Sequence variants of a minibinder against an ester cyclase

The target is an ester cyclase from the Terrabacteria group.

Target sequence: MDPTSAARRWADTWSRAWPQRDVEAIAALYADGAVYRSPAFGPPDLGLSGVRRYLNENLPAEENIECWFGQPIVSGDRAAIEWWGSWTEQNQELSFAGVTVLRFDDRGKVVEHRDYDNHVERRQPPYADW

Starting binder sequence: SIYDKYLEELEDESISLERVYEIIFKGGRTRRAVHMLYELLRAERAGFDDGDPEFRERKKLLLRVAKAAVERRKKREEEEERERRR

Co-folded model of the target and the binder:
Amino acid sequence: MDPTSAARRWADTWSRAWPQRDVEAIAALYADGAVYRSPAFGPPDLGLSGVRRYLNENLPAEENIECWFGQPIVSGDRAAIEWWGSWTEQNQELSFAGVTVLRFDDRGKVVEHRDYDNHVERRQPPYADW
Amino acid sequence: SIYDKYLEELEDESISLERVYEIIFKGGRTRRAVHMLYELLRAERAGFDDGDPEFRERKKLLLRVAKAAVERRKKREEEEERERRR
């Protein structure tokens, strides 16, 4: 699968599955040996078990999830994809906006995932021309 | 369980941020908890501490968020343990 198609699939899947808290749909995007960093500076979550552990820790904490994914920026086997997410957590409204940097294998599965993001304590959708 | 120990430690509002880091990454974390932790670590490097009311209140919120994450992981692992025994 070419990297542009893989990046679009990643964004489309996350945009649907994240609000549904569908851990298995998201995990299916990743290779067995994937390296998942969220945040970029913390220790990685390794392999499919690591990806599932990350998702099972984060997604149940997030209520009323709304999310938006931008057009992938693709170069070689790597992609950068902007996203915005808003949810309620421990009675606080939150928004995170960030970029995920990905690298794909020749099957279009994610082998590297690295998050860079900022947050505000309110719900804020992307700009109208985003 | 190790999670009960973590929950007890997180009740101590004077807990060090370094220990909160260890608990979050070993006992359950969320994106929010990690961001709050790094904000407080940066404030601590800048000279703020538990004596500052704003720092103290932000830290209390972090501890609440961290406790919720540890409780979720504890509950998930207990359910998985019961299913393996059946």
């Amino acid at each position: 699968m070419d990297p542009t198609s893989a990046a679009r699939r990643w964004a489309d899947t996350w945009s649907r599955a994240w609000p549904q808290r569908d851990v298995e749909a998201i995990a299916a995007l990743y290779a067995d040996g994937a390296v998942y960093r969220s945040p970029a500076f913390g220790p990685p979550d390794l392999g499919l078990s690591g990806v599932r552990r990350y998702l099972n820790e984060n997604l149940p904490a997030e209520e009323n999830i709304e999310c938006w994914f931008g057009q992938p920026i693709v170069s070689g086997d790597r992609a950068a994809i902007e996203w915005w997410g808003s949810w309620t957590e421990q009675n606080q409204e939150l928004s995170f906006a960030g970029v995920t940097v990905l690298r794909f294998d020749d099957r279009g599965k994610v082998v590297e995932h690295r998050d860079y993001d900022n947050h505000v304590e309110r719900r804020q959708p992307p700009y109208a021309d985003w | 369980s190790i999670y009960d120990k973590y929950l007890e430690e997180l009740e101590d509002e004077s807990i060090s941020l370094e220990r909160v880091y260890e608990i979050i990454f070993k006992g359950g974390r969320t994106r929010r908890a990690v961001h709050m932790l790094y904000e407080l670590l940066r404030a601590e490097r800048a000279g703020f501490d538990d004596g500052d009311p704003e720092f103290r209140e932000r830290k209390k919120l972090l501890l609440r968020v961290a406790k919720a994450a540890v409780e979720r992981r504890k509950k998930r692992e207990e359910e998985e343990e019961r299913e393996r025994r059946r």

All structures are computed, and every statement about binding comes from a prediction rather than a measurement.

The first mutant, R31I/Y38S/R76S, is predicted to diminish binding sharply relative to the starting design, the initial baseline. Binder Arg31 lies among target Trp83, Trp87 and Phe96, forming salt bridges with Asp115 and Asp117 and a hydrogen bond with Tyr54. Isoleucine keeps some aromatic contact but none of these polar side-chain bonds. That loss is a likely cause, although both serines also give up contact with the target.

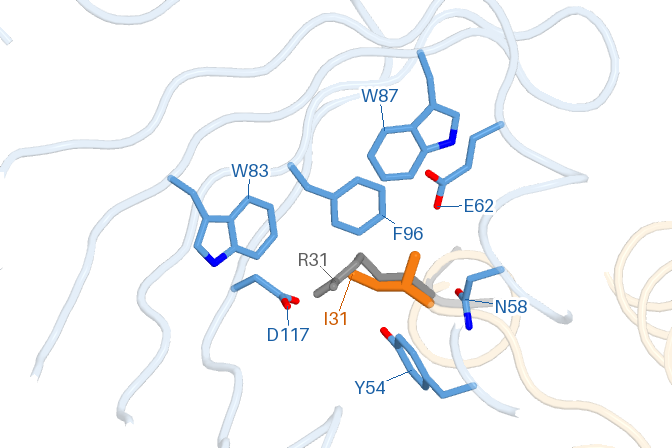
R31I near target Tyr54, Trp87 and Asp117, with the old side chain gray, the new one orange and target residues blue. Throughout, dashed lines are the polar contacts of just the one model drawn; the text goes by what most predictions agree on, which may be fewer bonds.

Combining R32K and V34W is predicted to diminish binding. Binder Lys32 gains a salt bridge with target Glu121 but loses arginine's hydrogen bond to the Glu89 backbone and its contact with Gln92. Binder Trp34 meets target Pro39 as valine does, so its bulk finds no new partner.

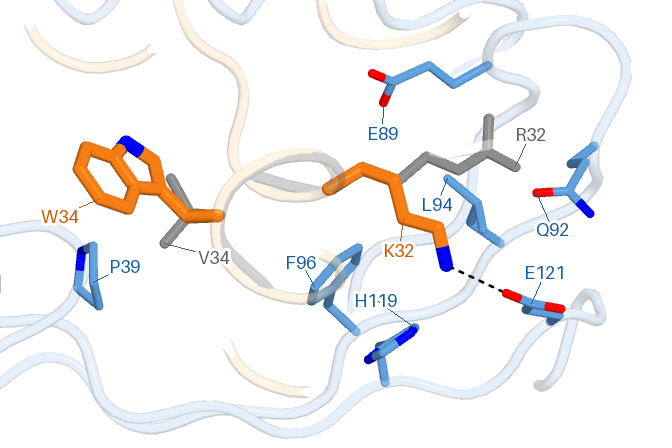
R32K and V34W with target Pro39, Glu89, Gln92 and Glu121.

F25N/R58I/R72A is predicted to diminish binding greatly. Binder Ile58 cannot keep the salt bridge to target Glu121, and binder Ala72 no longer reaches target Ala61. Binder Asn25 still meets target Pro43, but with a small amide in place of a nonpolar ring. The three effects cannot be separated.

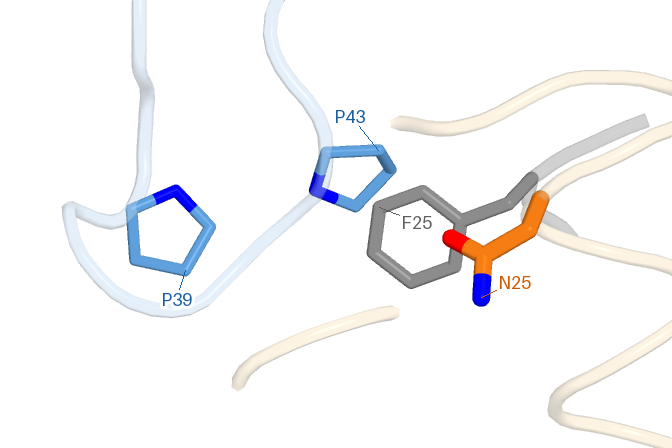
F25N beside target Pro39 and Pro43.

Together, Y38D, V65A and R86Q are predicted to boost binding greatly, and this mutant becomes the baseline. The edited sites do little to explain it: binder Asp38 loses tyrosine's glancing contacts, Ala65 only grazes target Gln90, and binder position 86 has no lasting contact in either form. Binder Arg32 and Arg64 do gain hydrogen bonds with target Gln90, which may contribute.

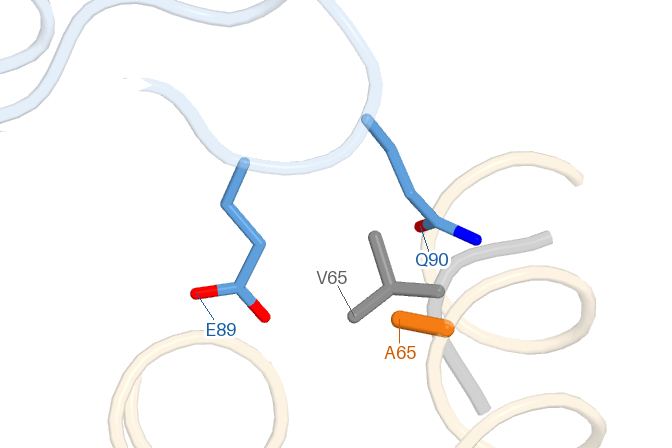
V65A beside target Glu89 and Gln90.

Against this new baseline, G28R/R29F/R32H is predicted to diminish binding sharply. Binder Phe29 loses arginine's salt bridge with target Asp45 and its hydrogen bonds with Ser38 and Asn58, while binder His32 loses the bond to target Gln90. Binder Arg28 takes over the pairing with Asp45, but brings its positive charge close to target Arg53, probably a poor exchange.

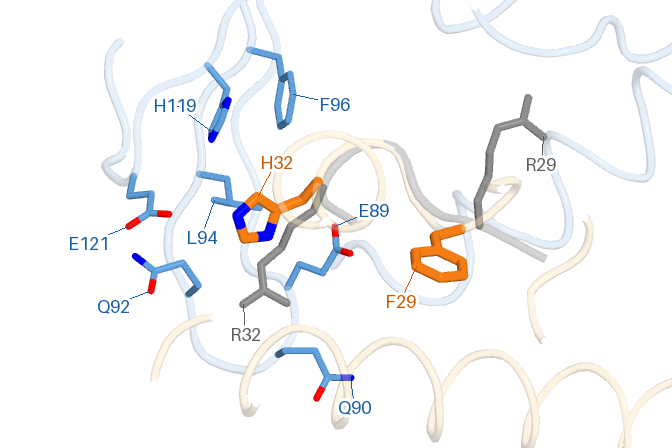
R32H and R29F, with target Glu89, Gln90, Leu94 and Phe96 drawn.

The pair F25D/R31V is also predicted to diminish binding greatly. Binder Val31, like isoleucine, retains some aromatic contact but cannot pair with target Asp115 and Asp117. Binder Asp25 gives up most of phenylalanine's contact with target Pro39, Gly42 and Pro43, a surface that offers little to a carboxylate.

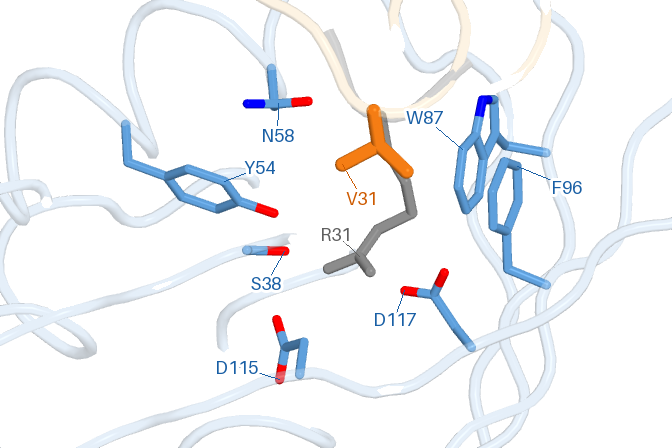
R31V among target Tyr54, Phe96, Asp115 and Asp117.

With R32G and R73E, binding is predicted to diminish steeply. Glycine removes the binder side chain that rests against target Glu89 and Leu94 and bonds to Gln90, and it may also loosen the helix. Binder Glu73 trades a salt bridge with target Glu57 for one with Arg53, and now faces a like charge in Glu57.

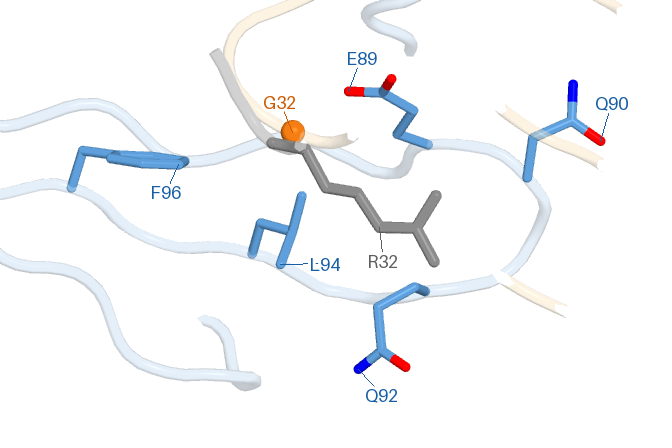
R32G near target Glu89, Gln90 and Leu94.

Shortening two side chains through V34A and R72V is predicted to diminish binding greatly. Binder Ala34 scarcely reaches target Pro39. Binder Val72 loses arginine's hydrogen bond to the target Glu57 backbone and its contact with Pro60 and Ala61. Reach may therefore matter at one or both positions.

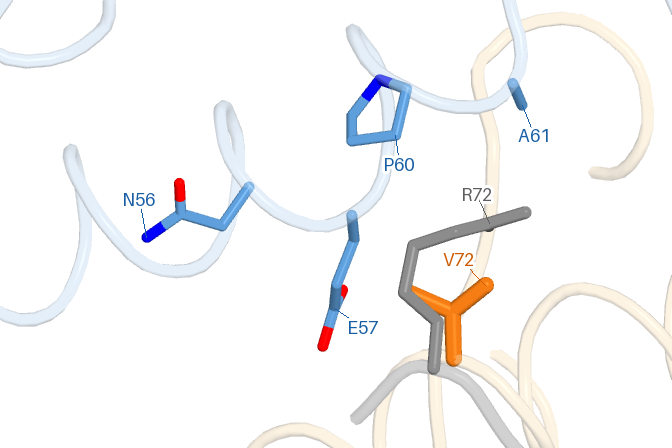
R72V alongside target Asn56, Glu57, Pro60 and Ala61.

A68Y/R76S is predicted to diminish binding sharply. Binder Tyr68 adds contact with target Ala61 and Gln90, whereas binder Ser76 falls short of target Asn56. Hydrogen bonds made by binder Arg29, Arg64 and Arg72 also disappear, suggesting that the large ring may disturb the surrounding interface.

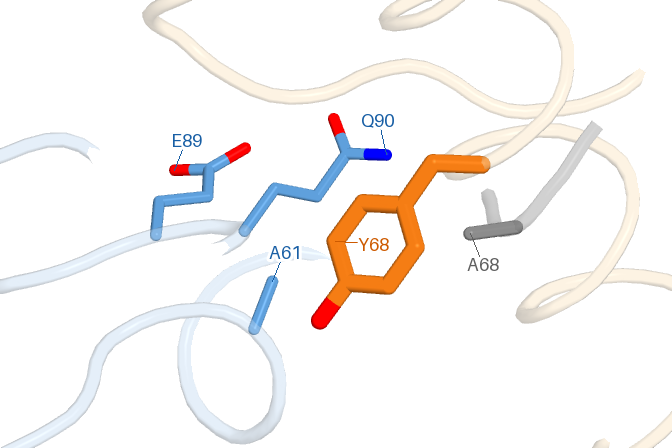
A68Y near target Ala61, Glu89 and Gln90.

For H35K/L61F/R76T, the prediction is greatly diminished binding. Binder His35 hydrogen-bonds to target Asp117 and His119. Lysine forms a salt bridge with Asp117 but loses the His119 bond, and binder Arg31 sits less closely against Asp117, so the added charge may compete for that residue. Binder Phe61 and Thr76 only brush the target.

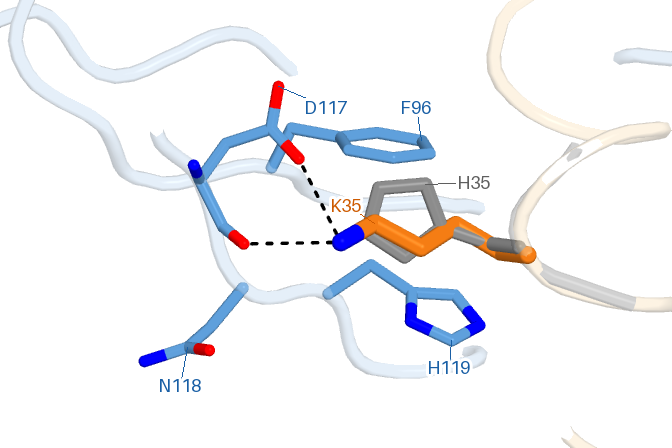
H35K with target Phe96, Asp117, Asn118 and His119.

The edits L63I and A65V are predicted to diminish binding by a large margin. Binder position 63 has no lasting target contact, and Val65 makes only marginal ones. Binder Arg32 and Arg64 lose their hydrogen bonds with target Gln90, although Arg32 gains one to the target Glu89 backbone. These shifts do not clearly explain so large a drop.

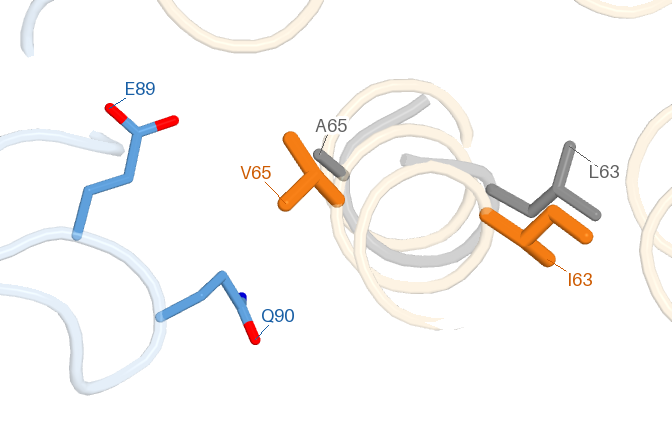
A65V and L63I, with target Glu89 and Gln90 drawn.

R73K/R76A is predicted to diminish binding. Binder Lys73 preserves the salt bridge with target Glu57 but not arginine's broader contact with Arg53 and Glu57, and binder Ala76 loses target Asn56. Keeping the charge pair is apparently not enough when surface contact along this target helix shrinks.

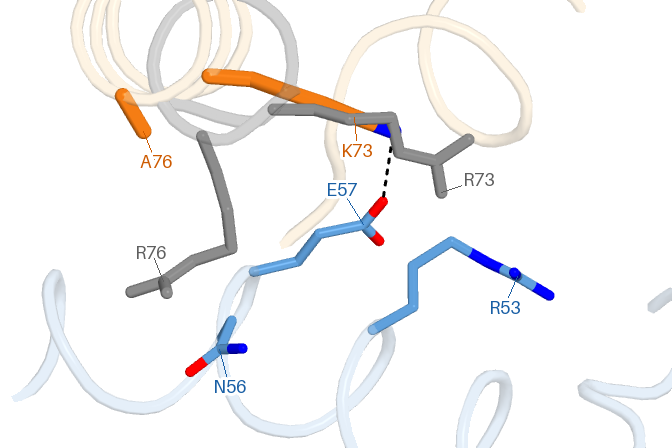
R73K and R76A beside target Arg53, Asn56 and Glu57.

Introducing T30M and R76Q is predicted to diminish binding sharply. Binder Thr30 contacts target Asn58 and hydrogen-bonds to Glu89, whereas methionine has no hydroxyl and only skims the site. Because binder Gln76 keeps target Asn56 and adds a hydrogen bond to it, T30M is the likelier cause, though it is not tested alone.

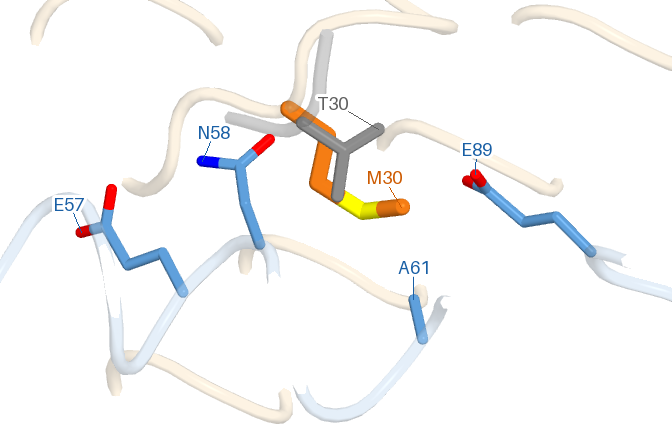
T30M near target Glu57, Asn58, Ala61 and Glu89.

R32Y/A65V is predicted to boost binding, and both edits pass into the baseline. Binder Tyr32 gives up arginine's bond to target Gln90 but spreads across Glu89, Gln92, Leu94, Phe96 and Glu121, hydrogen-bonding to the last. A ring with a polar tip plausibly suits this nonpolar patch and its acidic edge. Binder Val65, the starting residue, again rests against target Gln90. Since A65V also appears in an unfavorable mutant, tyrosine is the likelier source of the gain.

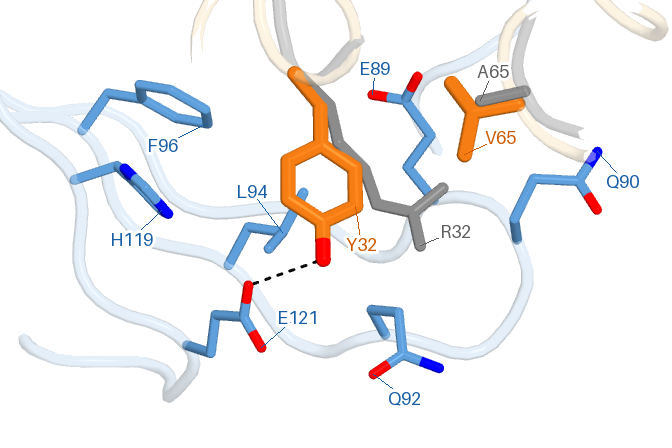
R32Y and A65V with target Gln90, Leu94, Phe96 and Glu121.

Relative to that baseline, R31S/V34W/R73K is predicted to diminish binding. Binder Ser31 hydrogen-bonds to target Tyr54 and Asn58 but cannot reach the aspartates or tryptophans. Its polar bonds may soften the loss of arginine, though the accompanying edits prevent a clean comparison. Binder Trp34 only grazes target Pro39, and binder Lys73 keeps just its salt bridge.

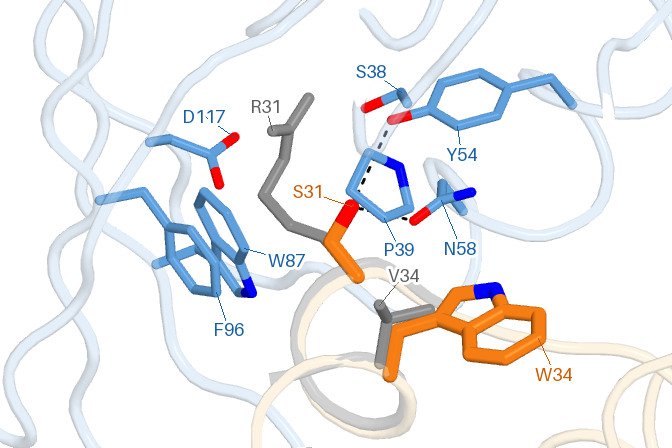
R31S and V34W near target Pro39, Tyr54, Asn58 and Phe96.

When R31Y is paired with H35N, binding is predicted to diminish greatly. Binder Tyr31 contacts target Trp83 and Phe96 and hydrogen-bonds to Asp117, but forms no salt bridges, suggesting that filling the pocket does not replace the charge. Binder Asn35 keeps a bond to target Asp117 while losing the one to His119.

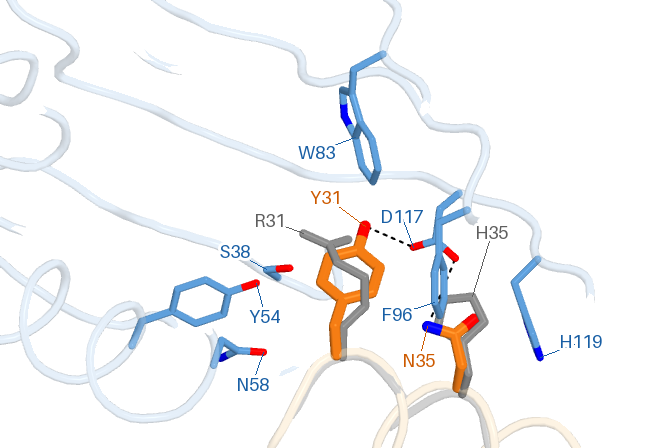
R31Y and H35N among target Trp83, Phe96, Asp117 and His119.

R58Q/L61I/R76P is predicted to diminish binding steeply. Neutral binder Gln58 loses the salt bridge with target Glu121, and binder Ile61 draws back from target Gln92. Binder Pro76 loses target Asn56 and may also distort its helix, since proline lacks a backbone hydrogen-bond donor.

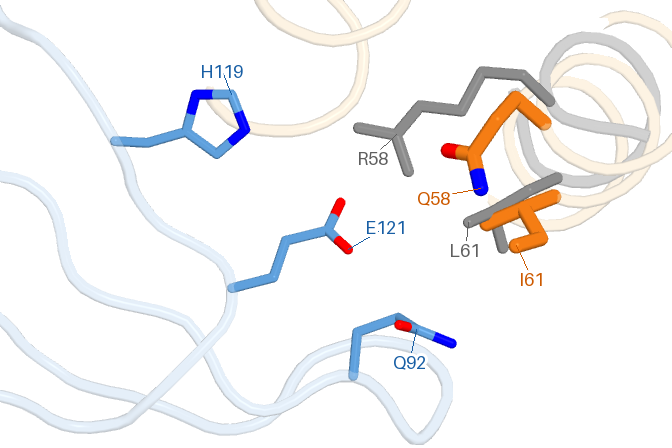
R58Q and L61I with target Gln92, His119 and Glu121.

Making Y32R and V65S is predicted to diminish binding. Binder Arg32 forms a salt bridge with target Glu121 but loses the ring's contact with Phe96, and binder Ser65 meets target Gln90 only lightly. This fits a preference for tyrosine at binder position 32, although serine may share the cost.

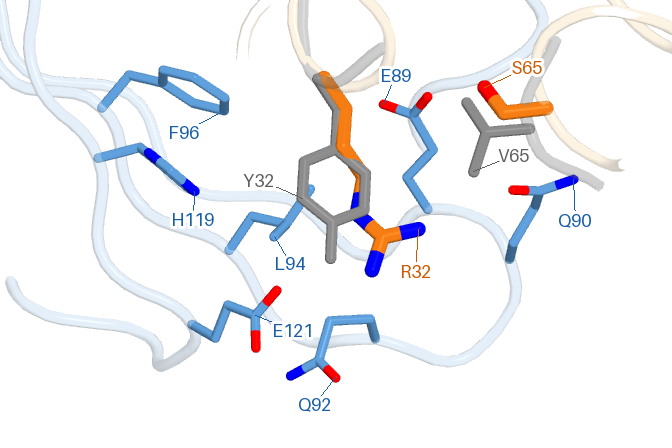
Y32R and V65S near target Gln90, Leu94, Phe96 and Glu121.

The best design overall is the R32Y/A65V mutant, which is predicted to bind far better than the start. With valine restored at position 65, its net edits are R32Y, Y38D and R86Q.

Final binder sequence: SIYDKYLEELEDESISLERVYEIIFKGGRTRYAVHMLDELLRAERAGFDDGDPEFRERKKLLLRVAKAAVERRKKREEEEERERRQ

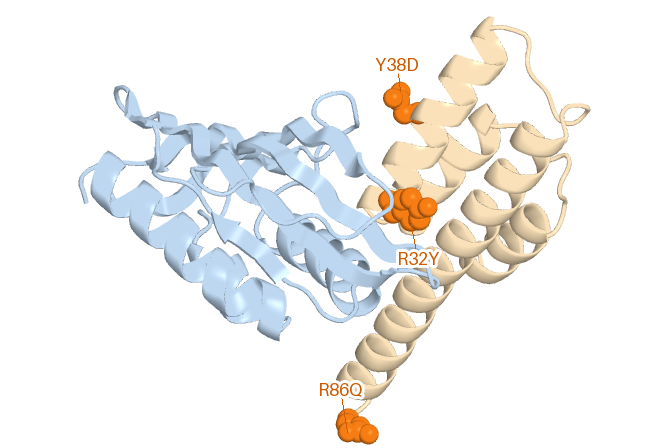
The final complex, with the target pale blue, the binder pale orange and side chains that differ from the start as orange spheres.

The predictions favor a binder centered on Arg31, whose long, positive side chain reaches past the target's aromatic residues to Asp115 and Asp117. Around it, they favor binder Tyr32 across target Leu94 and Phe96, binder His35 bonded to target Asp117 and His119, and the hydroxyl of binder Thr30 at target Glu89. Nonpolar binder Phe25 and Val34 cover the patch around target Pro39. Binder arginines at 29, 58 and 73 pair with target Asp45, Glu121 and Glu57, respectively, while those at 72 and 76 reach the target helix spanning Asn56 to Ala61.

Changes to avoid in the binder include removing the charge at 29, 31 or 58, shortening the outer arginines, adding bulk at 30, 34 or 68, and placing glycine or proline in the contacting helices. Because every mutant combines edits, these preferences for individual positions remain inferences.